How does a protein grip a surface where greasy side chains lie among charged groups and exposed backbone? That was the problem posed by this site on FYVE, RhoGEF and PH domain-containing protein 5-like isoform X1, from Notothenia coriiceps. A partner had to cover hydrocarbon without stranding the polar atoms beside it.

The target sequence was: MSITQVTVTEEGSISGALQRSKKTKRNWKKLWFLLRDKVLYTYRVQEEKVASESLPLLGFTVKLPEKQWGEEEANVFQLYHKNTLYYSFRAEDTYTAERWVNAMEEATVL

The binder, a nanobody, began as: QVQLQESGGGLVQAGGSLRLSCAASGSISSDDYMGWYRQAPGKQREFVAISYDGGTLYAGSVKGRFTISRDNAKNTVYLQMNSLEPEDTAVYYCNVFQNGENYWGQGTQVTVSA

Modelled complex:
């Protein structure tokens, strides 16, 4: 099997570590992500060659959490499909969160 | 409740082509996702292609070689696979994503020999 599930283009991609929680479970896991060509690839660690998940973002909506999520919502952003929360992400700082939000928002439309 | 039935898999030599089909039962609208994922032995299921509300999206590894198309009147999605290589060997799963839920077919085996 090809060892490269990550094809790095020098334009239009973003990668890095984020914490992710499924739906509303608040069970944060640190994972490595690559967003390329509107597909979000998930890796257990940066060194892995094969993504554990690939999620096309077309049609999703990026939202910031509402205040009921608690006091530490500054670096959290969420993927919704219609009215259903799919994933929550937490970045290590506000700058990183904004970069990911902008990139993911661009990936939700053609 | 959506039920999916794939067909069209098989054994083909590298460089060859196959066309997969997937018929869906149930209520499918144009703003539901219909698409294809694949899973090679010992690996996780990965995205291949999706058709959504007049648009299409492909995984980078298949772009230019695979073409997804959709016939809404028949609730059917197709995957034309050209220039097949051994690394395309996998079980291919039809997928519908509707109202936050994924529905999967049973899978159809595609084997590409050198």
């Amino acid at each position: 099997m090809s060892i490269t599930q990550v094809t790095v283009t020098e334009e239009g991609s973003i990668s890095g570590a984020l914490q992710r929680s499924k739906k509303t479970k608040r069970n944060w896991k640190k994972l490595w992500f690559l967003l390329r060509d509107k597909v979000l690839y998930t890796y257990r660690v940066q060194e892995e060659k094969v993504a554990s998940e690939s999620l096309p973002l077309l049609g999703f909506t990026v939202k910031l959490p509402e205040k009921q999520w608690g006091e530490e919502e500054a670096n959290v952003f969420q993927l919704y499909h219609k009215n259903t929360l799919y994933y929550s992400f937490r970045a290590e700082d506000t700058y990183t969160a904004e970069r990911w939000v902008n990139a993911m928002e661009e990936a939700t439309v053609l | 409740q959506v039920q999916l039935q794939e067909s069209g898999g098989g054994l083909v030599q590298a460089g060859g082509s196959l066309r997969l089909s997937c018929a869906a039962s149930g209520s499918i609208s144009s703003d539901d996702y219909m698409g294809w994922y694949r899973q090679a032995p010992g690996k996780q299921r990965e995205f291949v292609a999706i058709s959504y509300d007049g648009g299409t999206l492909y995984a980078g590894s298949v772009k230019g070689r695979f073409t997804i198309s959709r016939d809404n009147a028949k609730n059917t999605v197709y995957l034309q696979m050209n220039s097949l290589e051994p690394e395309d060997t996998a079980v291919y799963y039809c997928n519908v994503f509707q109202n936050g839920e994924n529905y999967w077919g049973q899978g159809t085996q595609v084997t590409v020999s050198a």

Numbering ran sequentially along each chain, with no antibody scheme. Every structure and every verdict on binding came from a computed interface, and none was checked by experiment.

In the starting model, the binder's Y33 in CDR1 and F97 in CDR3 met target H81, while I50, Y52 and L57 in CDR2 covered the area around target P56 and L58. Framework residue F47 lay against the neighbouring strands. A script chose the mutations, applying each set to the current lead, which at first was this starting sequence.

The first design changed N to H at position 102 in CDR3, where the asparagine hydrogen-bonded to target Y86. Computed binding stayed about level. Histidine made the same bond, so one polar group apparently stood in for another. Although binder D32 gained a salt bridge with target K82, the mutation was not kept.

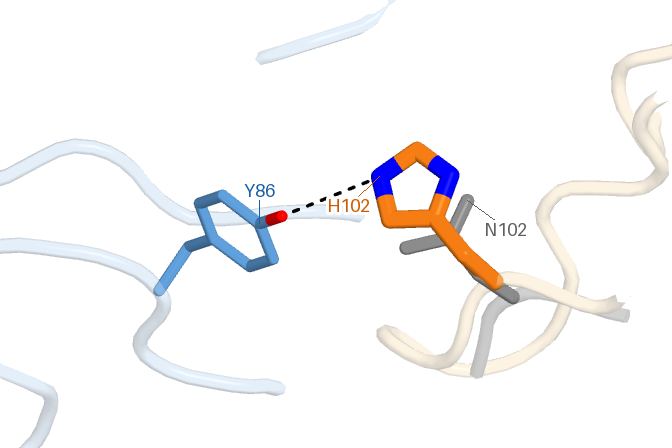
N to H at position 102 is shown beside target Y86, with the old side chain gray, the new one orange and the target blue. Only one of the repeated predictions is pictured each time, with dashes for its possible hydrogen bonds; only those that persist from model to model count as bonds in the text.

Next came L to G at position 57 in CDR2, where the leucine rested against target K38 and P56. This was predicted to diminish binding. The binder could no longer be placed reliably, so there were no contacts to read. Glycine plausibly gave up a hydrophobic contact and loosened the backbone too.

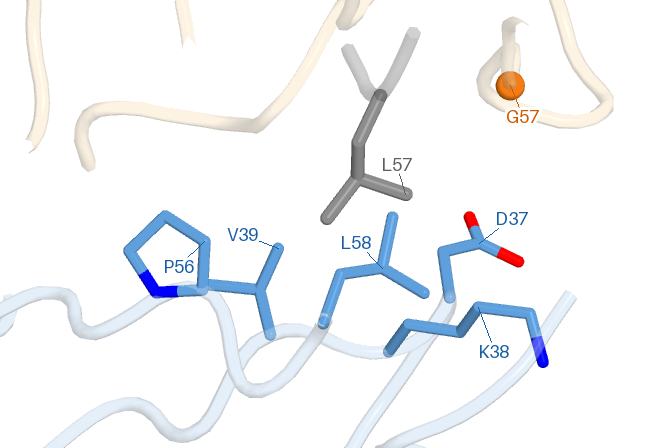
L to G at position 57, with target D37, K38, V39, P56 and L58.

Nearby, a design changed G to L at position 55, where the glycine only grazed target L110. Computed binding went up, and this became the current lead. The leucine nestled against target L58 and L110, probably burying hydrocarbon that glycine had no side chain to cover.

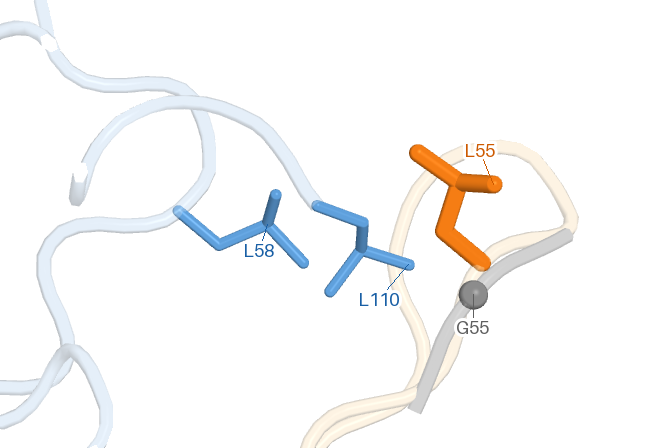
G to L at position 55, with target L58 and L110.

The following design changed L to V at position 57, whose leucine now touched target K38, P56 and L58. Predicted binding fell. Valine retained only the contact with L58. Together with the glycine result, this suggested that the position needed enough length to reach across to the target's lysine and proline.

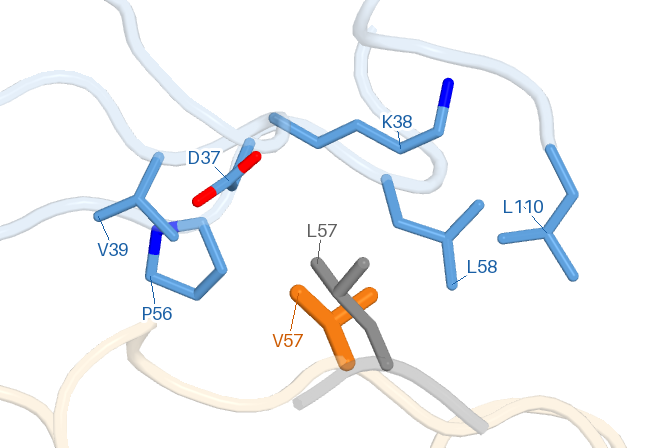
L to V at position 57, with target residues including K38, P56 and L58.

Two mutations then came together, L to V at position 55 and L to R at position 57. The former leucine touched target L58 and L110, and the latter target K38, P56 and L58. Computed binding dropped steeply, and no dependable arrangement of the complex emerged. Shortening one side chain and placing a positive charge near target K38 could both have hurt, but their shares could not be separated.

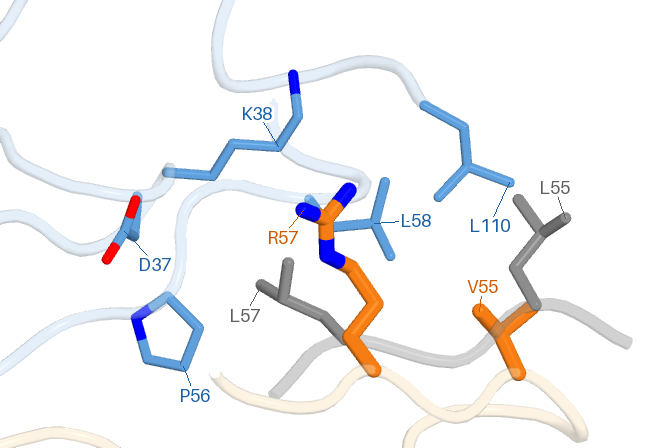
L to V at position 55 and L to R at position 57, with target D37, K38, P56, L58 and L110.

In CDR1, a design changed Y to F at position 33. The tyrosine leaned on target H81 and hydrogen-bonded to it and to the backbone of target L58. The change was predicted to diminish binding. The binder shifted, leaving phenylalanine against target P56, L58 and F60. Without the hydroxyl those hydrogen bonds were gone, and the new packing apparently did not repay the loss.

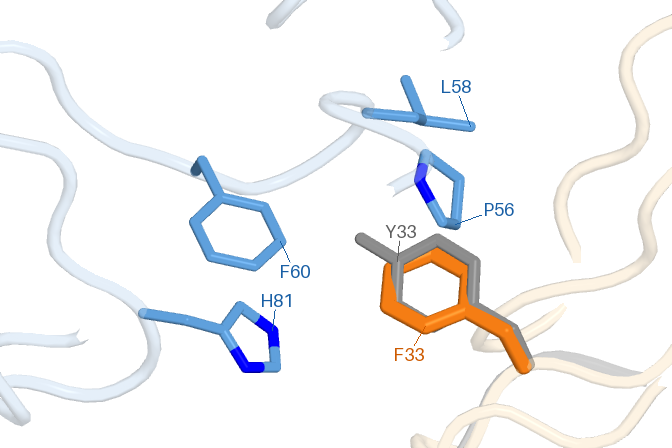
Y to F at position 33, with the old binder overlaid on the new pose beside target P56, L58, F60 and H81.

Another design combined T to L at position 56 with N to H at position 102. In the current lead, the threonine just brushed target L110, and the asparagine just brushed target Y86. The pair was predicted to boost binding, and both mutations were carried forward alongside binder L55.

The new leucine still hardly met target L110, but the histidine hydrogen-bonded to the backbone of target S54, and the binder settled differently. Its D31 gained contact with target K82, its Y33 reached target P56, and its Q44 hydrogen-bonded to target Y43, while framework packing against target V50, A51 and S52 was lost. The benefit may have come from this reseating. Histidine had been tried alone only in an earlier background, so neither mutation could claim the credit.

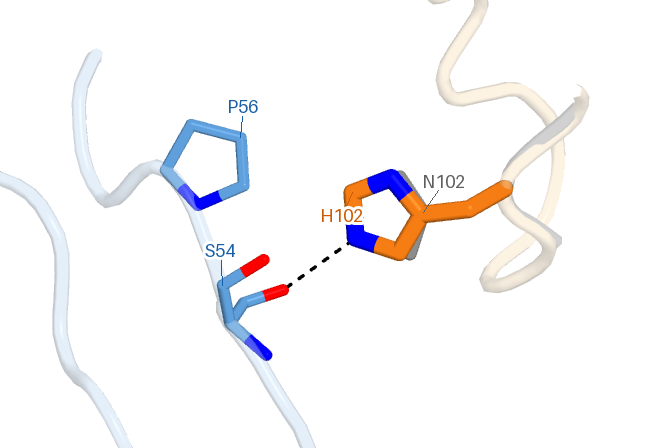
N to H at position 102, with the old binder overlaid on the new pose beside target S54 and P56.

Then came Y to N at position 52 with G to R at position 100. The tyrosine lay over target L58 and G59 and hydrogen-bonded to H81, while the glycine's backbone bonded to target Y86. Computed binding went down sharply. Asparagine held no lasting contact, whereas arginine lay against target Y86 and bonded to the backbone of L85. The missing aromatic ring seemed the likelier cause, though the arginine could have contributed.

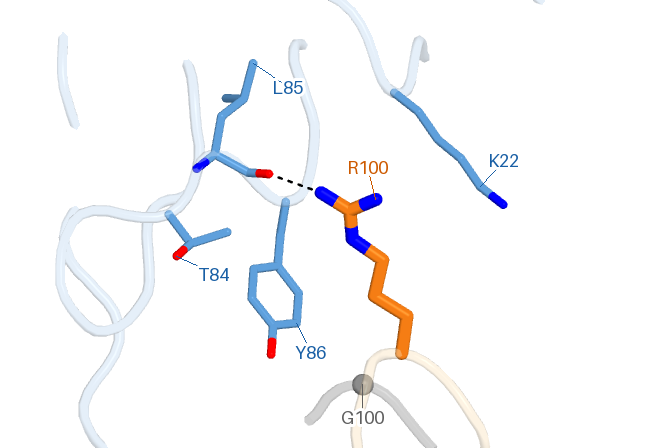
G to R at position 100, with target K22, T84, L85 and Y86.

A design next changed L to I at position 56, where leucine made only glancing contact with target L110. Predicted binding declined. Isoleucine was just as peripheral, but the binder moved, and its Y33 lost the bond to target H81 and the contact with P56. Branching closer to the backbone might have altered the loop, although the residue's own contacts did not explain the result.

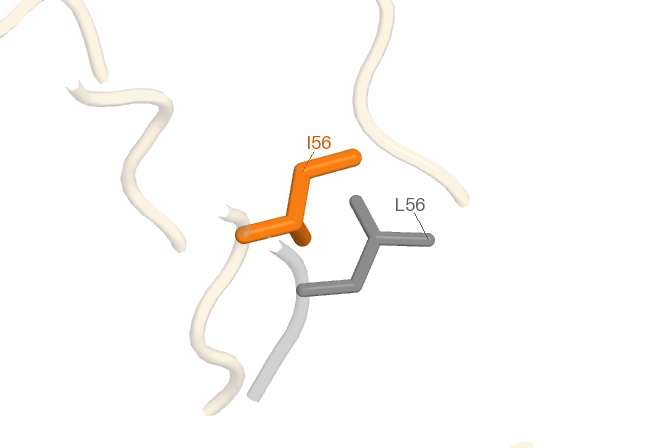
L to I at position 56, with no target residue close enough to draw.

In CDR3, the next mutation was N to F at position 99, where the asparagine skimmed target Y86. Computed binding went down. The ring found no stable partner, and the hydrogen bonds from binder Y52 to target H81 and from binder G60 to target D37 disappeared. The added bulk seemed to disturb the fit indirectly while covering nothing on the target.

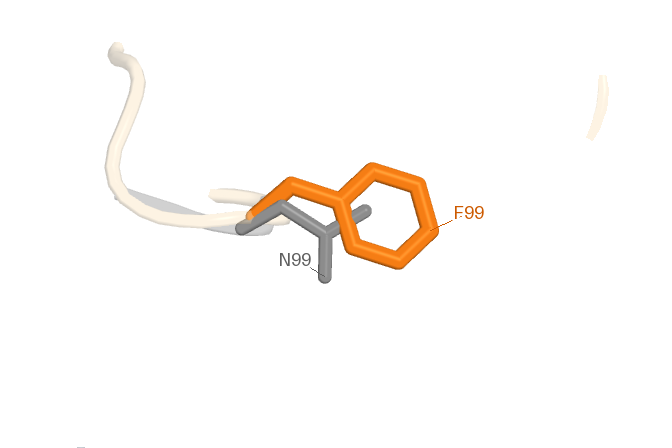
N to F at position 99, with the old binder overlaid on the new pose and no target residue close enough to draw.

The script then paired Y to F at position 33 with L to Q at position 56. The tyrosine touched target P56, L58 and H81, bonding to H81 and the L58 backbone, while the leucine scarcely reached target L110. The combination was predicted to diminish binding. Phenylalanine sat against target L58, G59 and H81 without hydrogen bonds, and glutamine remained at the margin. This echoed the earlier loss of the hydroxyl, though position 56 may also have mattered.

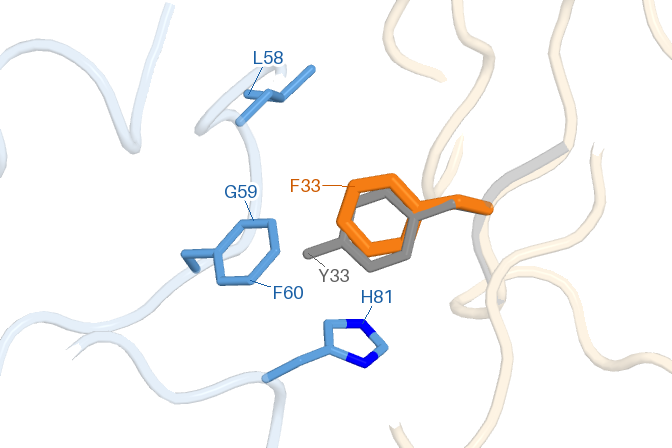
Y to F at position 33, with the old binder overlaid on the new pose beside target L58, G59, F60 and H81.

Another pairing changed L to I at position 55 and F to Y at position 97. The leucine met target L58 and L110, and the phenylalanine sat among the target's L55, P56, F60 and Y86. A large fall in computed binding followed. Both replacements kept the same partners, although binder L57 lost touch with target L110, so the contacts explained little. A hydroxyl in a mostly nonpolar patch, or isoleucine's different shape, might have been costly.

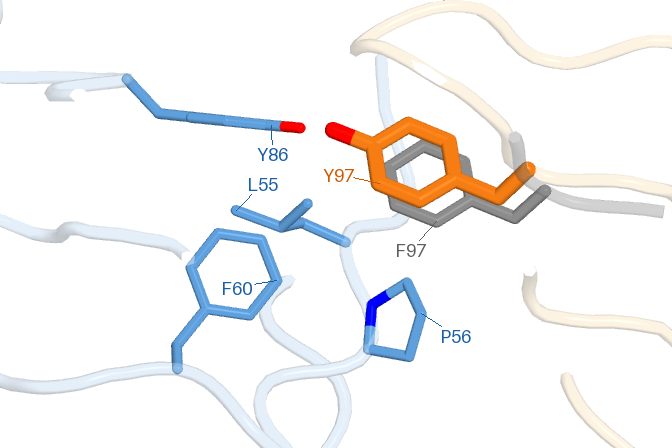
F to Y at position 97, with target L55, P56, F60 and Y86.

Next were Y to E at position 52 and H to N at position 102. The tyrosine covered target L58 and G59 and bonded to H81, and the histidine bonded to the backbone of target S54. Together they were predicted to diminish binding greatly. The modelled placement was too uncertain to interpret. Since asparagine at 102 had been compatible with earlier leads, suspicion fell mainly on the glutamate.

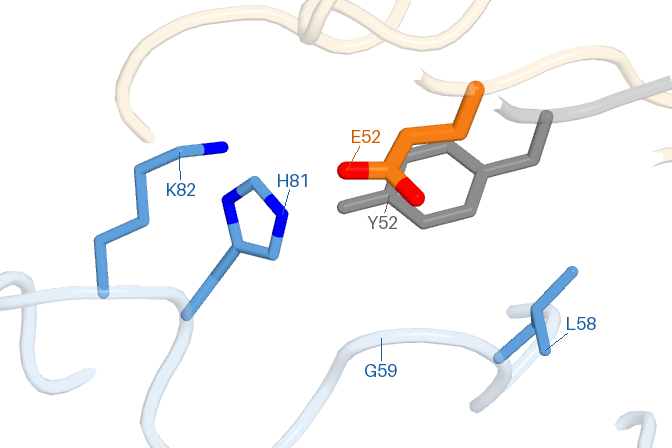
Y to E at position 52, with target L58, G59, H81 and K82.

A design then changed F to G at position 97, whose ring contacted target L55, P56, F60 and Y86. Computed binding dropped. Glycine made no consistent contact, and the binder shifted so that its F47 and L57 met target P56, while its Y33 lost the bond to target H81. The ring had probably both covered the hydrophobic patch and helped set the binder's orientation.

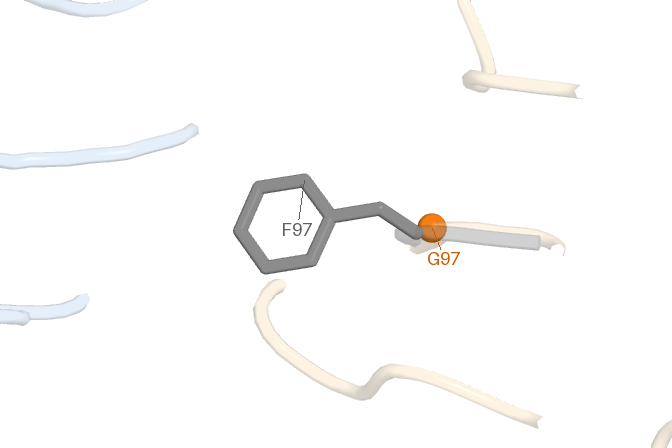
F to G at position 97, with the old binder overlaid on the new pose and no target residue close enough to draw.

The following design changed D to R at position 31 and L to R at position 55. The aspartate formed a salt bridge with target K82, and the leucine lay against target L58 and L110. Predicted binding fell a long way. Binder R31 had no settled partner, and R55 touched only target L110. Facing a lysine with like charge and putting a charge beside leucines were both plausible penalties, but neither was tested alone.

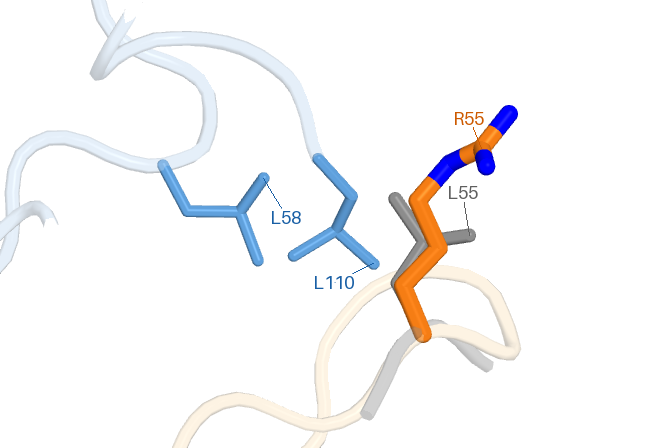
L to R at position 55, with target L58 and L110.

Then came A to L at position 59 with H to K at position 102. The alanine lightly touched target D37, and the histidine bonded to the backbone of target S54. These mutations were predicted to diminish binding. In a shifted complex, leucine merely grazed target Y41, and lysine brushed target E53, L55 and Y86 without replacing the backbone bond. Either that loss or the extra bulk at 59 could have unseated the binder.

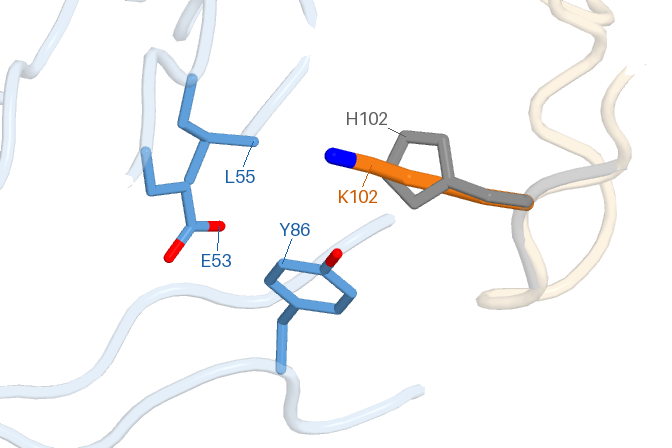
H to K at position 102, with the old binder overlaid on the new pose beside target E53, L55 and Y86.

A single mutation followed, L to V at position 55, where leucine contacted target L58 and L110. Computed binding went down steeply. Valine touched the same residues, but binder Y33 lost its bond to target H81, and binder D31 its packing against target K82. A shorter side chain, branched next to the backbone, may have reached those leucines only at the expense of the fit elsewhere. Keeping the same neighbours did not guarantee the same quality of packing.

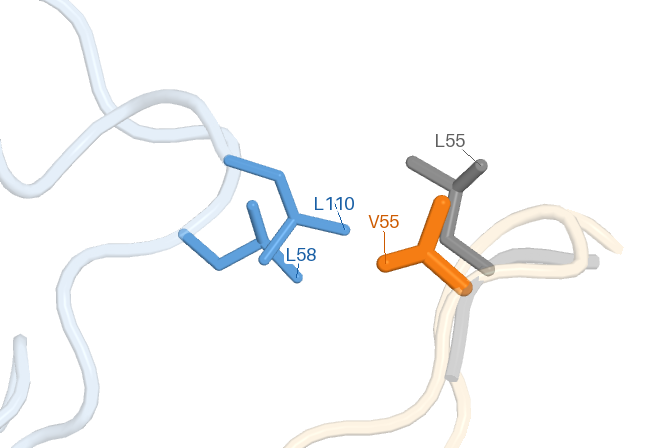
L to V at position 55, with target L58 and L110.

Another design joined Y to L at position 33 with L to S at position 56. The tyrosine contacted target P56, L58 and H81, with hydrogen bonds to H81 and the L58 backbone, and the leucine sat at the fringe of target L110. Predicted binding was essentially unchanged, and the current lead stayed.

Binder L33 touched only target H81, and serine remained peripheral. The binder shifted, however, and its F47 gained a backbone hydrogen bond to target S54 and contact with P56. That may have compensated, and it suggested that the tyrosine's bonds were dispensable in some settings.

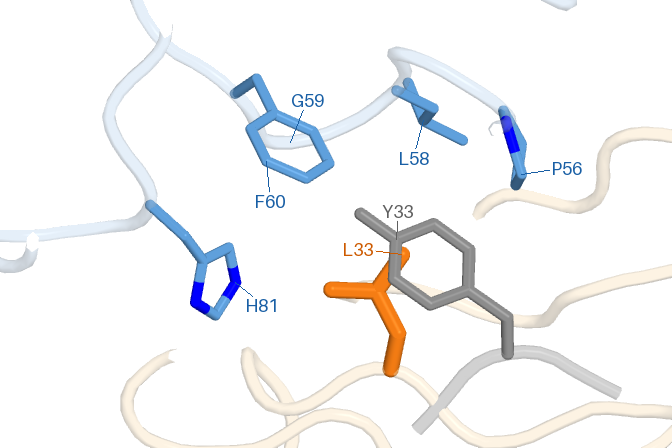
Y to L at position 33, with target P56, L58, G59, F60 and H81.

The script also tried Y to E at position 52 by itself, replacing the ring that lay over target L58 and G59 and bonded to H81. This was predicted to diminish binding severely, and no trustworthy docked arrangement remained. Glutamate was thus sufficient for a large loss without any change at 102, probably because it removed a broad packing surface and brought a water-loving charge up to a leucine.

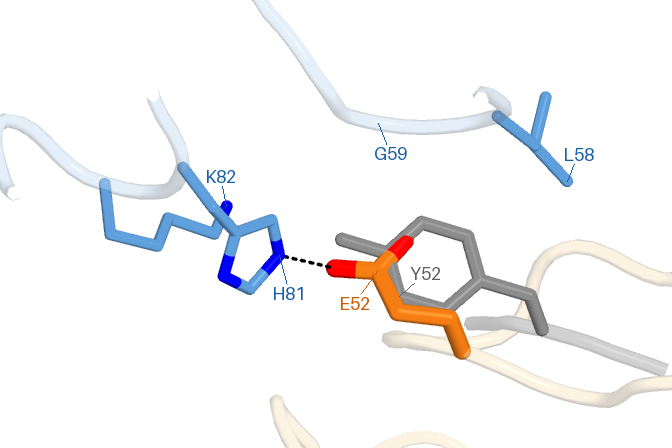
Y to E at position 52, with target L58, G59, H81 and K82.

The best design overall carried G to L at position 55, T to L at position 56 and N to H at position 102. Its computed binding was far above that of the start, though the modelled interface earned only moderate confidence.

Its sequence was: QVQLQESGGGLVQAGGSLRLSCAASGSISSDDYMGWYRQAPGKQREFVAISYDGLLLYAGSVKGRFTISRDNAKNTVYLQMNSLEPEDTAVYYCNVFQNGEHYWGQGTQVTVSA

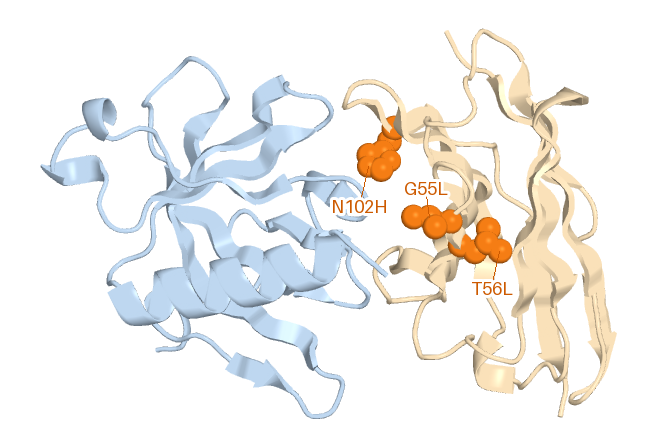
The whole final complex, with the target pale blue, the binder pale orange and the side chains that differ from the start as orange spheres.

So what did this target want from a binder? The predictions favored closely fitted hydrophobic cover around its P56, L58 and L110. That meant leucine at binder positions 55 and 57, where both valine and glycine did less well. It also meant tyrosine at 52, lying over target L58 and G59 and bonding to H81, and phenylalanine at 97, against target L55, P56, F60 and Y86.

Around that core, the predictions favored matched polar groups. Tyrosine at binder position 33 outdid phenylalanine, although leucine was tolerated there alongside serine at 56. Aspartate at 31 complemented target K82. Histidine at 102, bonded to the target's backbone, helped in company with leucine at 56, whose contacts never explained its role. The framework took part as well, with binder Q44 meeting target Y43, binder E46 pairing with target R36, and binder F47 resting on target D37 and V39.

The predictions argued against putting charge at binder positions 52, 55 or 57, with the evidence clearest at 52, where it was tested alone. They also disfavored stripping the ring from 97, adding one at 99, and assuming that valine or isoleucine could stand in for the CDR2 leucines. On this surface, predicted binding depended on the reach and shape of a side chain as well as its greasiness.